Antibody replacements against a YigZ family protein

The starting design is an antibody Fv that sits across a strand and a neighbouring helix of a YigZ family protein from Metamycoplasma. Every structure and binding outcome here is computed, and none is measured.

Target: MEIIEIKKSKFLPFIFDIQDKSDVKKIYAYLKKEYPKAAHYVSAYIYRNEKNVLCGGFDNDGEPCGGRHILNILEIKKIENKAIFVVRFFGGIKLGSGGLARAFTKAAALLFKN

Starting design: VH: DVQLQESGPGLVKPSQSLSLTCSVTGYSIANHYDWNWIRQFPGNKLEWMGYISYGGNTVYNPSLKNRVSITRDTSKNQFFLKLNSVTAEDTARYYCTRLQPPREYWGQGTLVTVSA VL: DIVMTQSQKFMSTSVGDRVSITCKASQNINSRLAWYQQKPGQSPKLLIYSADIRNTGVPDRFTGSGSGTDFTLTINNMKSEDLADYFCQQWNELPLTFGAGTKLELK

This is the structural model for those sequences.
């Protein structure tokens, strides 16, 4: 797996198929069990509900930013029925808000590298 | 809407190689995940054979003693199983799979019989 | 290799029963265990992952429990459509390994 490492923080990107927000909750539980020592599980998602309405959102999971930036990637690429999670292991060195936003964006972008 | 489908010869002679193709639709095998081969013997025992990762790296079950190779053609969105020096003990239903929850995908499986 | 042991190869049961299928790992696998259901002529279907997370579309009468080495799949209020083979599978380390399976049968 290709990851982003900045100031000893590690950012692990994941993409999952989803049908609704309950899938997002299940993925969160899965990642907490898989990576229990991670600090944050930042996510964004887009899906079409049973009425064919486009739904989406993000969760910063206690980070000041990141989720909106990941959501932007899904929106720009017109990706539906997916969730992206970026799991962060804290490296002991704080990143400013701009550095965090760039780290989460770069990590999520790795999922679409050819 | 990801689908995997196995194809290949259903009958292979002992000492020859079996070769199978997994055709994938609805997702690029070069994007994410590990793309696996699993076989199921008569009597229902399941054996993981190996995978090729989205980056092209392979990992094999050591029990197959280097008889197995897994390759891919990303332009056709296919990955392949080759098993060398087969015996009757290699008779099984062969599945290709993507195993990451919550959305696992299994092909229907293809029966390969090894017989003279 | 991590050996996954399902000590019961067959279990006789009746509709409405509570059924418990066990799986034991030869070493600690934390919660990295899946349960699969397989009906005749079908590929295995994922029921439970991470020991206790029910996959989408799986009825809530199926529950998974356990961690470490001892795991249980429980079916409350067994239905005729639940007659199948059930396999546990670990992903704590490669090679991925499966239990030998437990077949549910009617009494």
């Amino acid at each position: 797996m290709e990851i982003i490492e900045i100031k000893k923080s590690k950012f692990l990107p994941f993409i999952f198929d989803i049908q609704d927000k309950s899938d997002v909750k299940k993925i969160y539980a899965y990642l907490k069990k898989e990576y229990p020592k991670a600090a944050h599980y930042v996510s964004a998602y887009i899906y079409r509900n049973e009425k064919n309405v486009l739904c989406g959102g993000f969760d910063n999971d206690g980070e000041p930013c990141g989720g909106r930036h990941i959501l932007n990637i899904l929106e720009i690429k017109k990706i539906e029925n997916k969730a992206i999670f970026v799991v962060r292991f804290f490296g002991g060195i704080k990143l400013g808000s701009g550095g965090l936003a760039r780290a989460f964006t770069k990590a999520a972008a790795l999922l679409f590298k050819n | 809407d990801v689908q995997l489908q196995e194809s290949g010869p259903g009958l292979v002679k002992p000492s020859q190689s079996l070769s199978l193709t997994c055709s994938v639709t609805g997702y690029s095998i070069a994007n994410h995940y590990d793309w696996n081969w699993i076989r199921q013997f008569p009597g229902n025992k399941l054996e993981w054979m190996g995978y090729i990762s989205y980056g092209g790296n392979t990992v094999y079950n050591p029990s197959l003693k280097n008889r197995v190779s897994i390759t891919r053609d990303t332009s056709k969105n296919q990955f392949f199983l080759k098993l060398n020096s087969v015996t009757a003990e290699d008779t099984a239903r062969y599945y290709c799979t993507r195993l990451q929850p919550p959305r696992e995908y299994w092909g229907q499986g293809t029966l390969v019989t090894v017989s003279a | 290799d991590i050996v996954m042991t399902q000590s019961q190869k067959f279990m006789s049961t009746s509709v409405g029963d509570r059924v418990s299928i066990t799986c034991k790992a030869s070493q600690n696998i934390n919660s990295r265990l899946a349960w699969y259901q397989q009906k005749p002529g079908q590929s295995p279907k994922l029921l439970i992952y991470s020991a206790d997370i029910r996959n989408t579309g799986v009825p809530d009468r199926f529950t998974g429990s356990g961690s470490g080495t001892d795991f249980t799949l429980t079916i409350n209020n067994m239905k005729s459509e639940d007659l199948a083979d059930y396999f546990c599978q670990q992903w704590n380390e490669l090679p991925l390994t499966f239990g030998a399976g437990t077949k549910l049968e009617l009494k």

Numbering runs sequentially along each chain. The heavy chain covers target Ile15 through Gln19, with salt bridges from its Arg98 to target Asp17 and its Arg103 to target Asp23. The light chain lies along the helix from target Lys26 to Glu34. Each step alters the template, the best design so far. Below, contact partners always belong to the target.

Problem 1. Heavy-chain Gly55, in CDR-H2, makes no steady contact. Does Gly55Arg give a better binder?

Solution. Yes, it is predicted to be better, and it becomes the template. Arg55 forms a salt bridge with Glu2 and a hydrogen bond to the Leu110 backbone. The long, positive side chain probably reaches partners that glycine cannot.

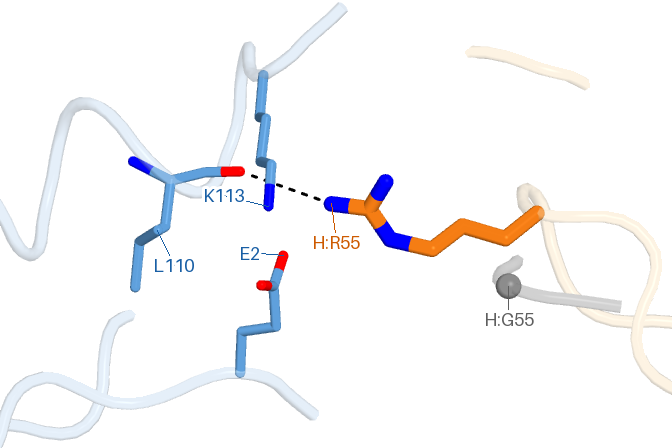
Heavy-chain Gly55Arg near Glu2, Leu110 and Lys113, with the old side chain gray, the new one orange and target residues blue. These views use one predicted model apiece and draw its polar contacts as dashes; the discussion ignores those that don't recur across predictions.

Problem 2. Heavy-chain His32 rests on Ile15, Leu111 and Phe112, Arg55 pairs with Glu2, and Pro102, in CDR-H3, touches Ile27. How does His32Asn, Arg55Asp and Pro102Phe rank against the template?

Solution. The template is predicted to bind far more strongly. Phe102 reaches Phe16, Asp23 and Ile27, but Asn32 only grazes Ile15 and Asp55 holds nothing. Those losses may outweigh the added packing.

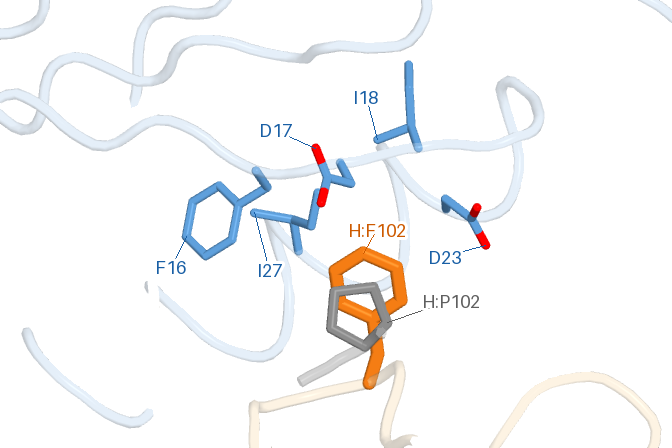
Heavy-chain Pro102Phe with Phe16, Asp23 and Ile27.

Problem 3. Heavy-chain Tyr27 leans on Lys82, and light-chain Arg32 makes a salt bridge with Glu34. Keep or cut Tyr27Arg with Arg32His?

Solution. Predicted binding is about flat, so the template stays. Arg27 gains a salt bridge with Asp17, while light-chain His32 holds Glu34 by only a hydrogen bond and heavy-chain Arg55 loses Glu2. Gains and losses plausibly cancel.

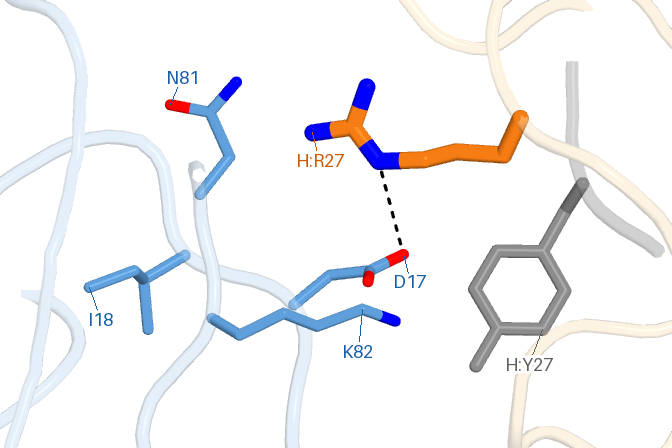
Heavy-chain Tyr27Arg with Asp17 and Lys82.

Problem 4. Heavy-chain Pro102 touches Ile27, and Arg103 engages Asp17, Gln19 and Asp23. Light-chain Arg54 bonds to Lys26 through its backbone. Do Pro102His, Arg103Asn and Arg54Gln improve the template?

Solution. No, the prediction is far poorer. No reliable pose emerges, so contacts cannot explain it, though asparagine could not reproduce the salt bridge to Asp23.

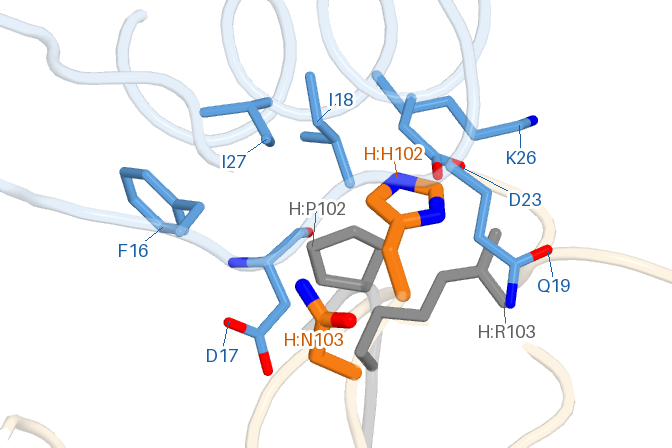
Heavy-chain Pro102His and Arg103Asn, overlaid on the template's pose, near Phe16, Gln19, Asp23 and Ile27.

Problem 5. Heavy-chain Gln100 lies against Phe16, while heavy-chain Arg103 and light-chain Thr56 both bond to Asp23. Which binds more strongly, the template or a variant with Gln100Asn, Arg103Gln and Thr56Tyr?

Solution. The template, by a wide predicted margin. The shorter Asn100 loses Phe16, and Tyr56 only brushes Gln19 and Lys26. Gln103 hydrogen-bonds to Gln19 and Asp23 but carries no charge. Any of these changes could contribute.

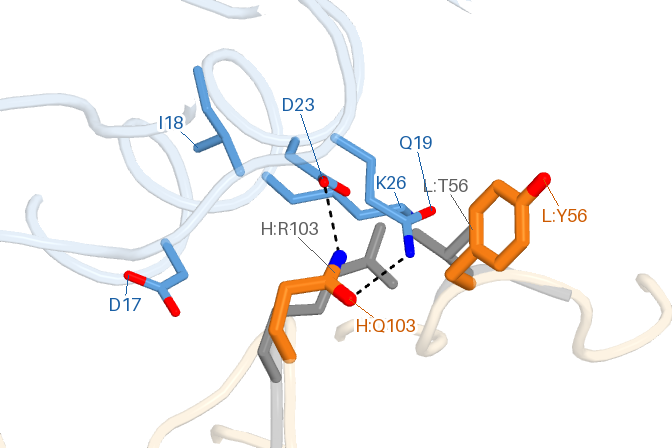
Heavy-chain Arg103Gln and light-chain Thr56Tyr with Gln19, Asp23 and Lys26.

Problem 6. Heavy-chain Arg55 holds Glu2 and Leu110, and Pro102 meets Ile27. Light-chain Ile53 covers Lys26, Ala29 and Tyr30. What is the call on Arg55Leu, Pro102Phe and Ile53Thr?

Solution. Cut them: predicted binding falls sharply, and the pose is uncertain. Losing a charge and shrinking a hydrophobic side chain on the helix might both hurt, but no contacts confirm this.

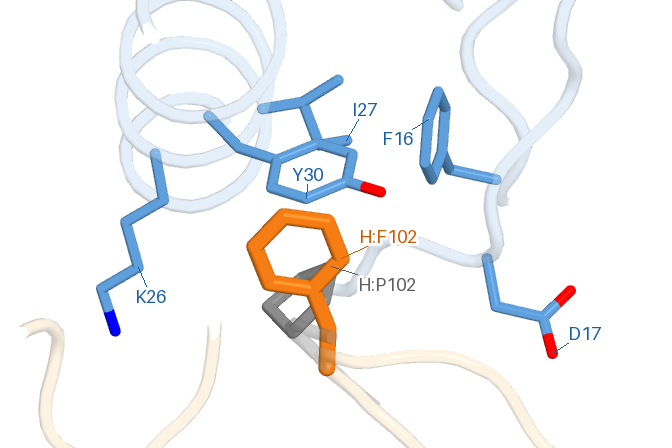
Heavy-chain Pro102Phe with Phe16, Ile27 and Tyr30.

Problem 7. Heavy-chain His32 sits on Ile15, Leu111 and Phe112 and bonds to the Leu111 backbone, while Arg103 pairs with Asp23. Is His32Tyr with Arg103His a better binder?

Solution. No, it is predicted to be much poorer. Tyr32 loses Phe112 and the backbone bond. His103 touches Asp17 through Gln19 and hydrogen-bonds to Asp23, but mostly neutral histidine is probably a weak substitute for arginine.

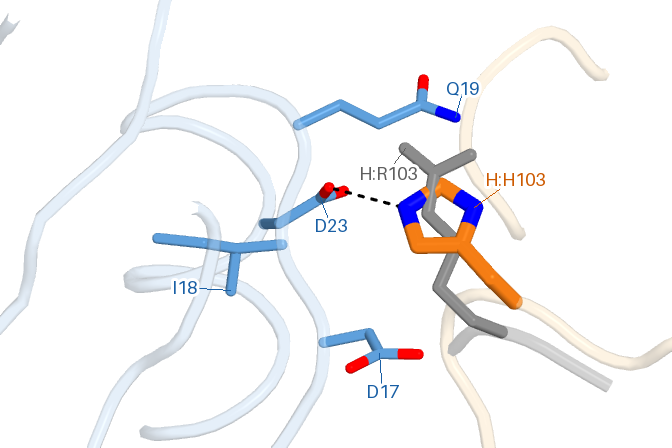
Heavy-chain Arg103His with Asp17, Ile18, Gln19 and Asp23.

Problem 8. Light-chain Ser50, in CDR-L2, sits against Lys33 and bonds to it through its backbone. Where does Ser50Lys rank?

Solution. Far below the template in predicted binding. The antibody adopts another pose, with Lys50 skimming Asn72, Glu75 and Ile76. A long, positive side chain likely crowds and repels Lys33 at the original site.

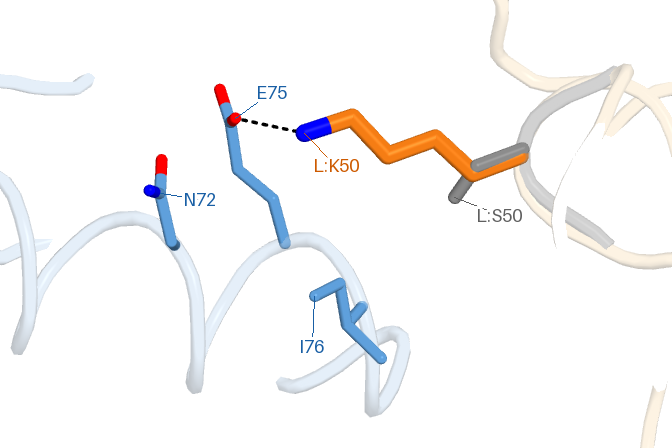
Light-chain Ser50Lys near Asn72, Glu75 and Ile76, with the template overlaid on the variant's pose.

Problem 9. Light-chain Arg54 bonds to Lys26 through its backbone. Keep or cut Arg54Glu?

Solution. It makes little predicted difference, and the template stays. Glu54 makes the same backbone bond, which probably explains why reversing the side chain's charge matters so little.

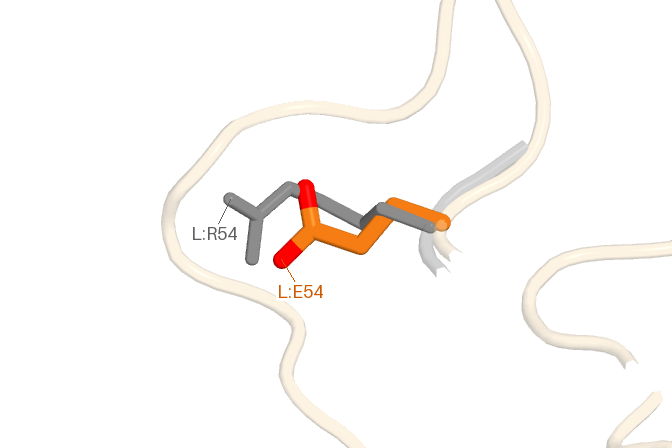
Light-chain Arg54Glu, with no target residue close enough to draw.

Problem 10. Heavy-chain Tyr27 rests on Lys82 and Pro102 on Ile27. Does Tyr27Gln with Pro102Val beat the template?

Solution. Yes, the pair is predicted to bind better and enters the template. Gln27 hydrogen-bonds to Asp17, Val102 touches Asp23 and Ile27, and heavy-chain Tyr33 gains packing on Phe16. An amide suits the acidic Asp17, but the credit cannot be divided.

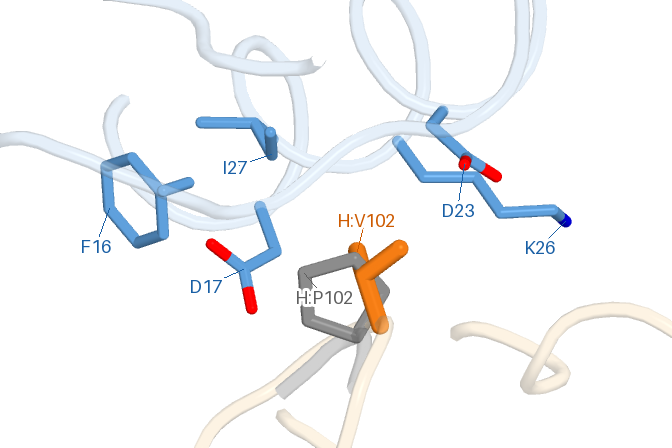
Heavy-chain Pro102Val with Phe16, Asp23 and Ile27.

Problem 11. Heavy-chain Gln27 bonds to Asp17, and Arg103 spans Asp17, Gln19 and Asp23. How does Gln27Tyr with Arg103Ser compare?

Solution. The template is expected to bind far more strongly. The pose changes, leaving Tyr27 bonded to Glu75 and Ser103 without a partner. Earlier templates carry Tyr27 in the original pose, so losing the arginine is the likelier cause.

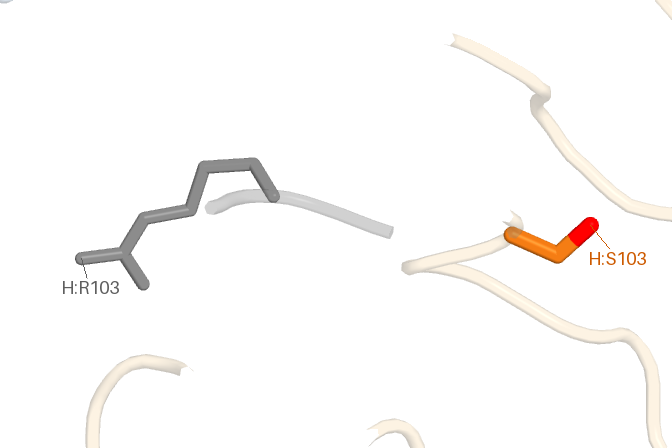
Heavy-chain Arg103Ser, with the template overlaid on the variant's pose and no target residue close enough to draw.

Problem 12. Heavy-chain Arg98 forms a salt bridge with Asp17, and Val102 touches Asp23 and Ile27. Light-chain Glu93 has no steady partner. Keep or cut Arg98Lys, Val102Pro and Glu93Lys?

Solution. Keep them: predicted binding improves, and all three join the template. Pro102 meets Phe16, Asp23 and Ile27, and heavy-chain Tyr105 bonds to Asp17. Yet Lys98 hardly reaches Asp17, Lys93 touches nothing steadily, and heavy-chain Arg55 loses its bond to Leu110. The contacts do not clearly explain the gain.

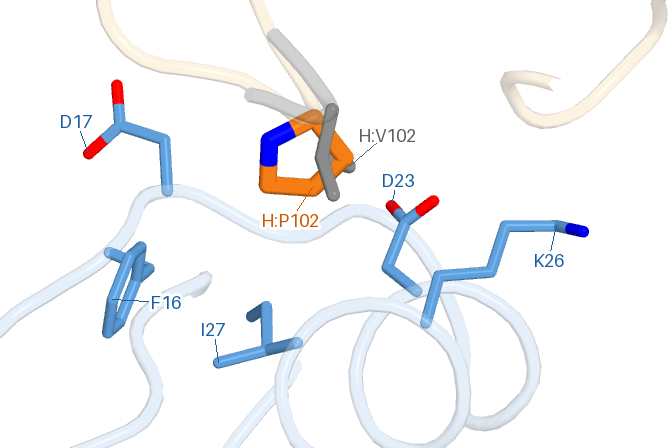
Heavy-chain Val102Pro with Phe16, Asp23 and Ile27.

Problem 13. Heavy-chain Arg55 now only grazes Leu110, Lys113 and Asn114, while Arg103 still holds Gln19 and Asp23. Is Arg55Asp with Arg103Ser an improvement?

Solution. No, it is predicted to be far poorer, with no dependable pose. Removing two positive charges and adding a negative one may suit this site's acidic residues badly.

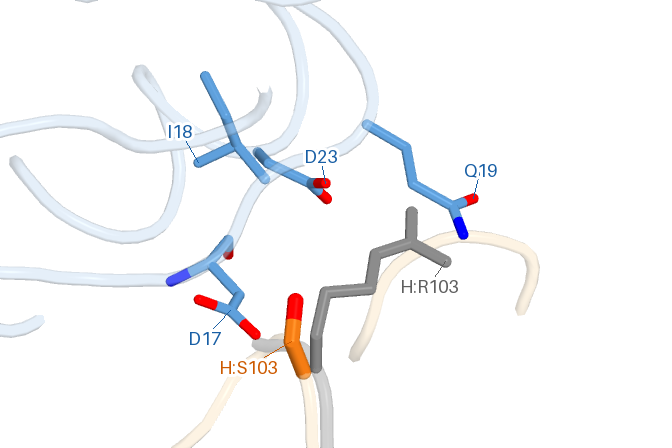
Heavy-chain Arg103Ser, overlaid on the template's pose, near Asp17, Gln19 and Asp23.

Problem 14. Heavy-chain His32 contacts Ile15, Lys82 and Phe112, Arg55 lies loosely by Leu110, and Pro102 meets Phe16, Asp23 and Ile27. Where does His32Asn, Arg55Asp and Pro102Val rank?

Solution. The template is computed to bind much more strongly. Asn32 keeps only Ile15, Asp55 has no partner, and Val102 touches Lys26 and Ile27. Heavy-chain Lys98 gains a salt bridge with Asp17, but Tyr33 loses its hold there. A looser fit along the strand may be responsible.

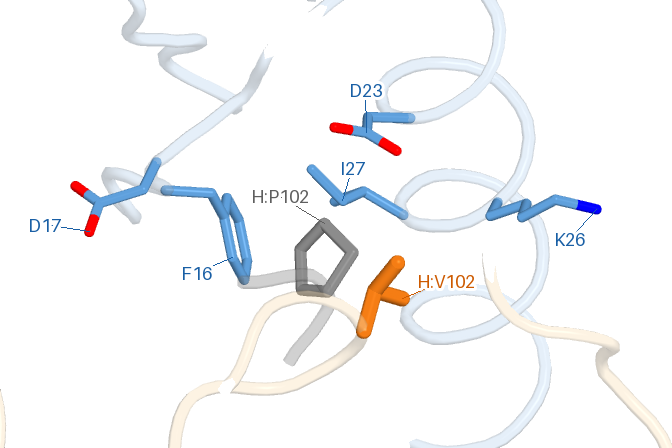
Heavy-chain Pro102Val with Phe16, Lys26 and Ile27.

Problem 15. Heavy-chain Arg103 pairs with Asp23. Light-chain Tyr49, in the framework, lies on Tyr30, and light-chain Asn55 brushes Lys26. What is the call on Arg103Gly, Tyr49Ile and Asn55Asp?

Solution. Cut them: predicted binding is far worse. In a different pose, Gly103 and Asp55 hold nothing and Ile49 skims Ile76 and Lys78. Losing a salt bridge and an aromatic contact together probably unseats the antibody.

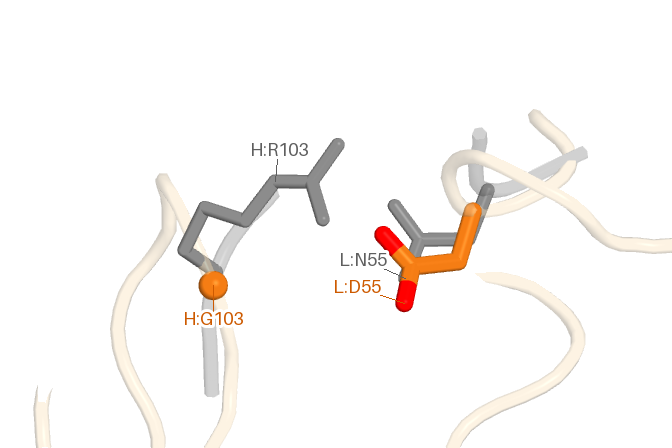
Heavy-chain Arg103Gly and light-chain Asn55Asp, with the template overlaid on the variant's pose and no target residue close enough to draw.

Problem 16. Heavy-chain Gln27 bonds to Asp17, Arg55 lies near Leu110, and Pro102 rests on Phe16, Asp23 and Ile27. Do Gln27Tyr, Arg55Asp and Pro102Val make a better binder?

Solution. No, a far poorer one is predicted. Tyr27 returns to Lys82, Val102 loses Phe16 while reaching Lys26, and Asp55 finds no partner. Tyr27 and Val102 each appear in earlier templates, so suspicion falls on Asp55, perhaps repelled by Glu2.

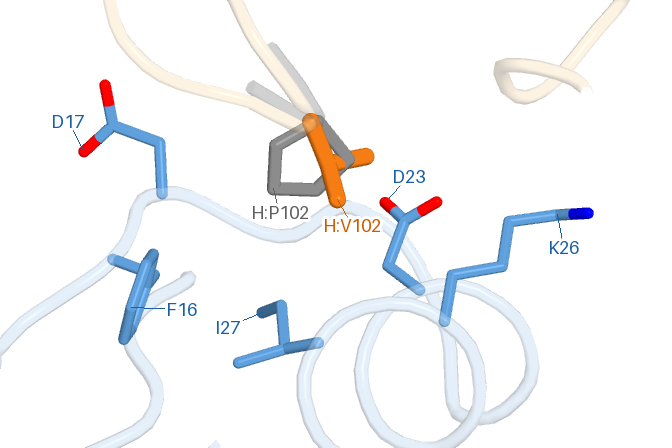
Heavy-chain Pro102Val with Asp23, Lys26 and Ile27.

Problem 17. Light-chain Tyr49 lies on Tyr30, and Ser50 bonds through its backbone to Lys33. How does Tyr49Asn with Ser50Gly rank?

Solution. The template has far stronger predicted binding. Both contacts survive, but heavy-chain Pro102 loses Phe16, and Arg103 and Tyr105 lose contacts with Asp17 even as Lys98 gains one. Smaller residues may support the helix less well, though the contacts only partly explain the drop.

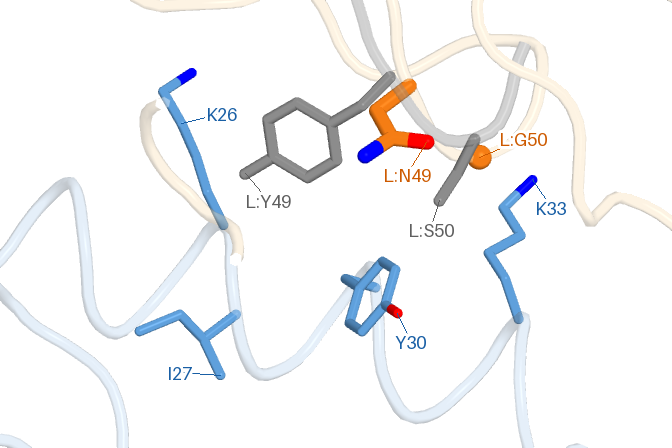
Light-chain Tyr49Asn and Ser50Gly with Tyr30 and Lys33.

The best design comes from step 12 and carries heavy-chain Tyr27Gln, Gly55Arg and Arg98Lys with light-chain Glu93Lys. It is predicted to bind far better than the start, with a confidently modelled interface.

Final design: VH: DVQLQESGPGLVKPSQSLSLTCSVTGQSIANHYDWNWIRQFPGNKLEWMGYISYRGNTVYNPSLKNRVSITRDTSKNQFFLKLNSVTAEDTARYYCTKLQPPREYWGQGTLVTVSA VL: DIVMTQSQKFMSTSVGDRVSITCKASQNINSRLAWYQQKPGQSPKLLIYSADIRNTGVPDRFTGSGSGTDFTLTINNMKSEDLADYFCQQWNKLPLTFGAGTKLELK

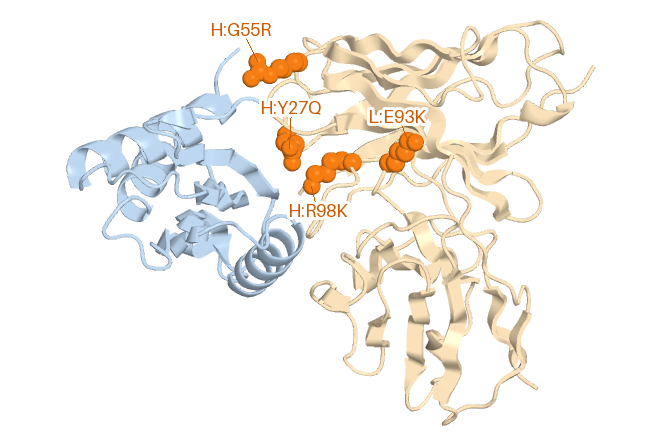
The final complex, with the target pale blue, the binder pale orange and side chains that differ from the start as orange spheres.

On the target's strand, the predictions favor hydrogen-bond donors around Asp17, supplied by heavy-chain Gln27, Tyr33 and Tyr105. They also favor heavy-chain His32 against Ile15 and Phe112, Gln100 against Phe16, and a compact residue at heavy-chain 102 against Ile27. Target Asp23 appears to want the long, positive heavy-chain Arg103: every variant lacking it fares far worse, although none changes it alone. Arginine is also favored at heavy-chain 55, despite its faint final contacts.

Along the helix, the favored design places aromatic light-chain Tyr49 and hydrophobic Ile53 on target Tyr30, with light-chain Asp52 and Arg32 pairing with target Lys33 and Glu34. Light-chain 54 tolerates either charge. The predictions argue against lysine at light-chain 50 and, less directly, against aspartate at heavy-chain 55, bulky rings at heavy-chain 102, and replacing heavy-chain His32 or light-chain Tyr49.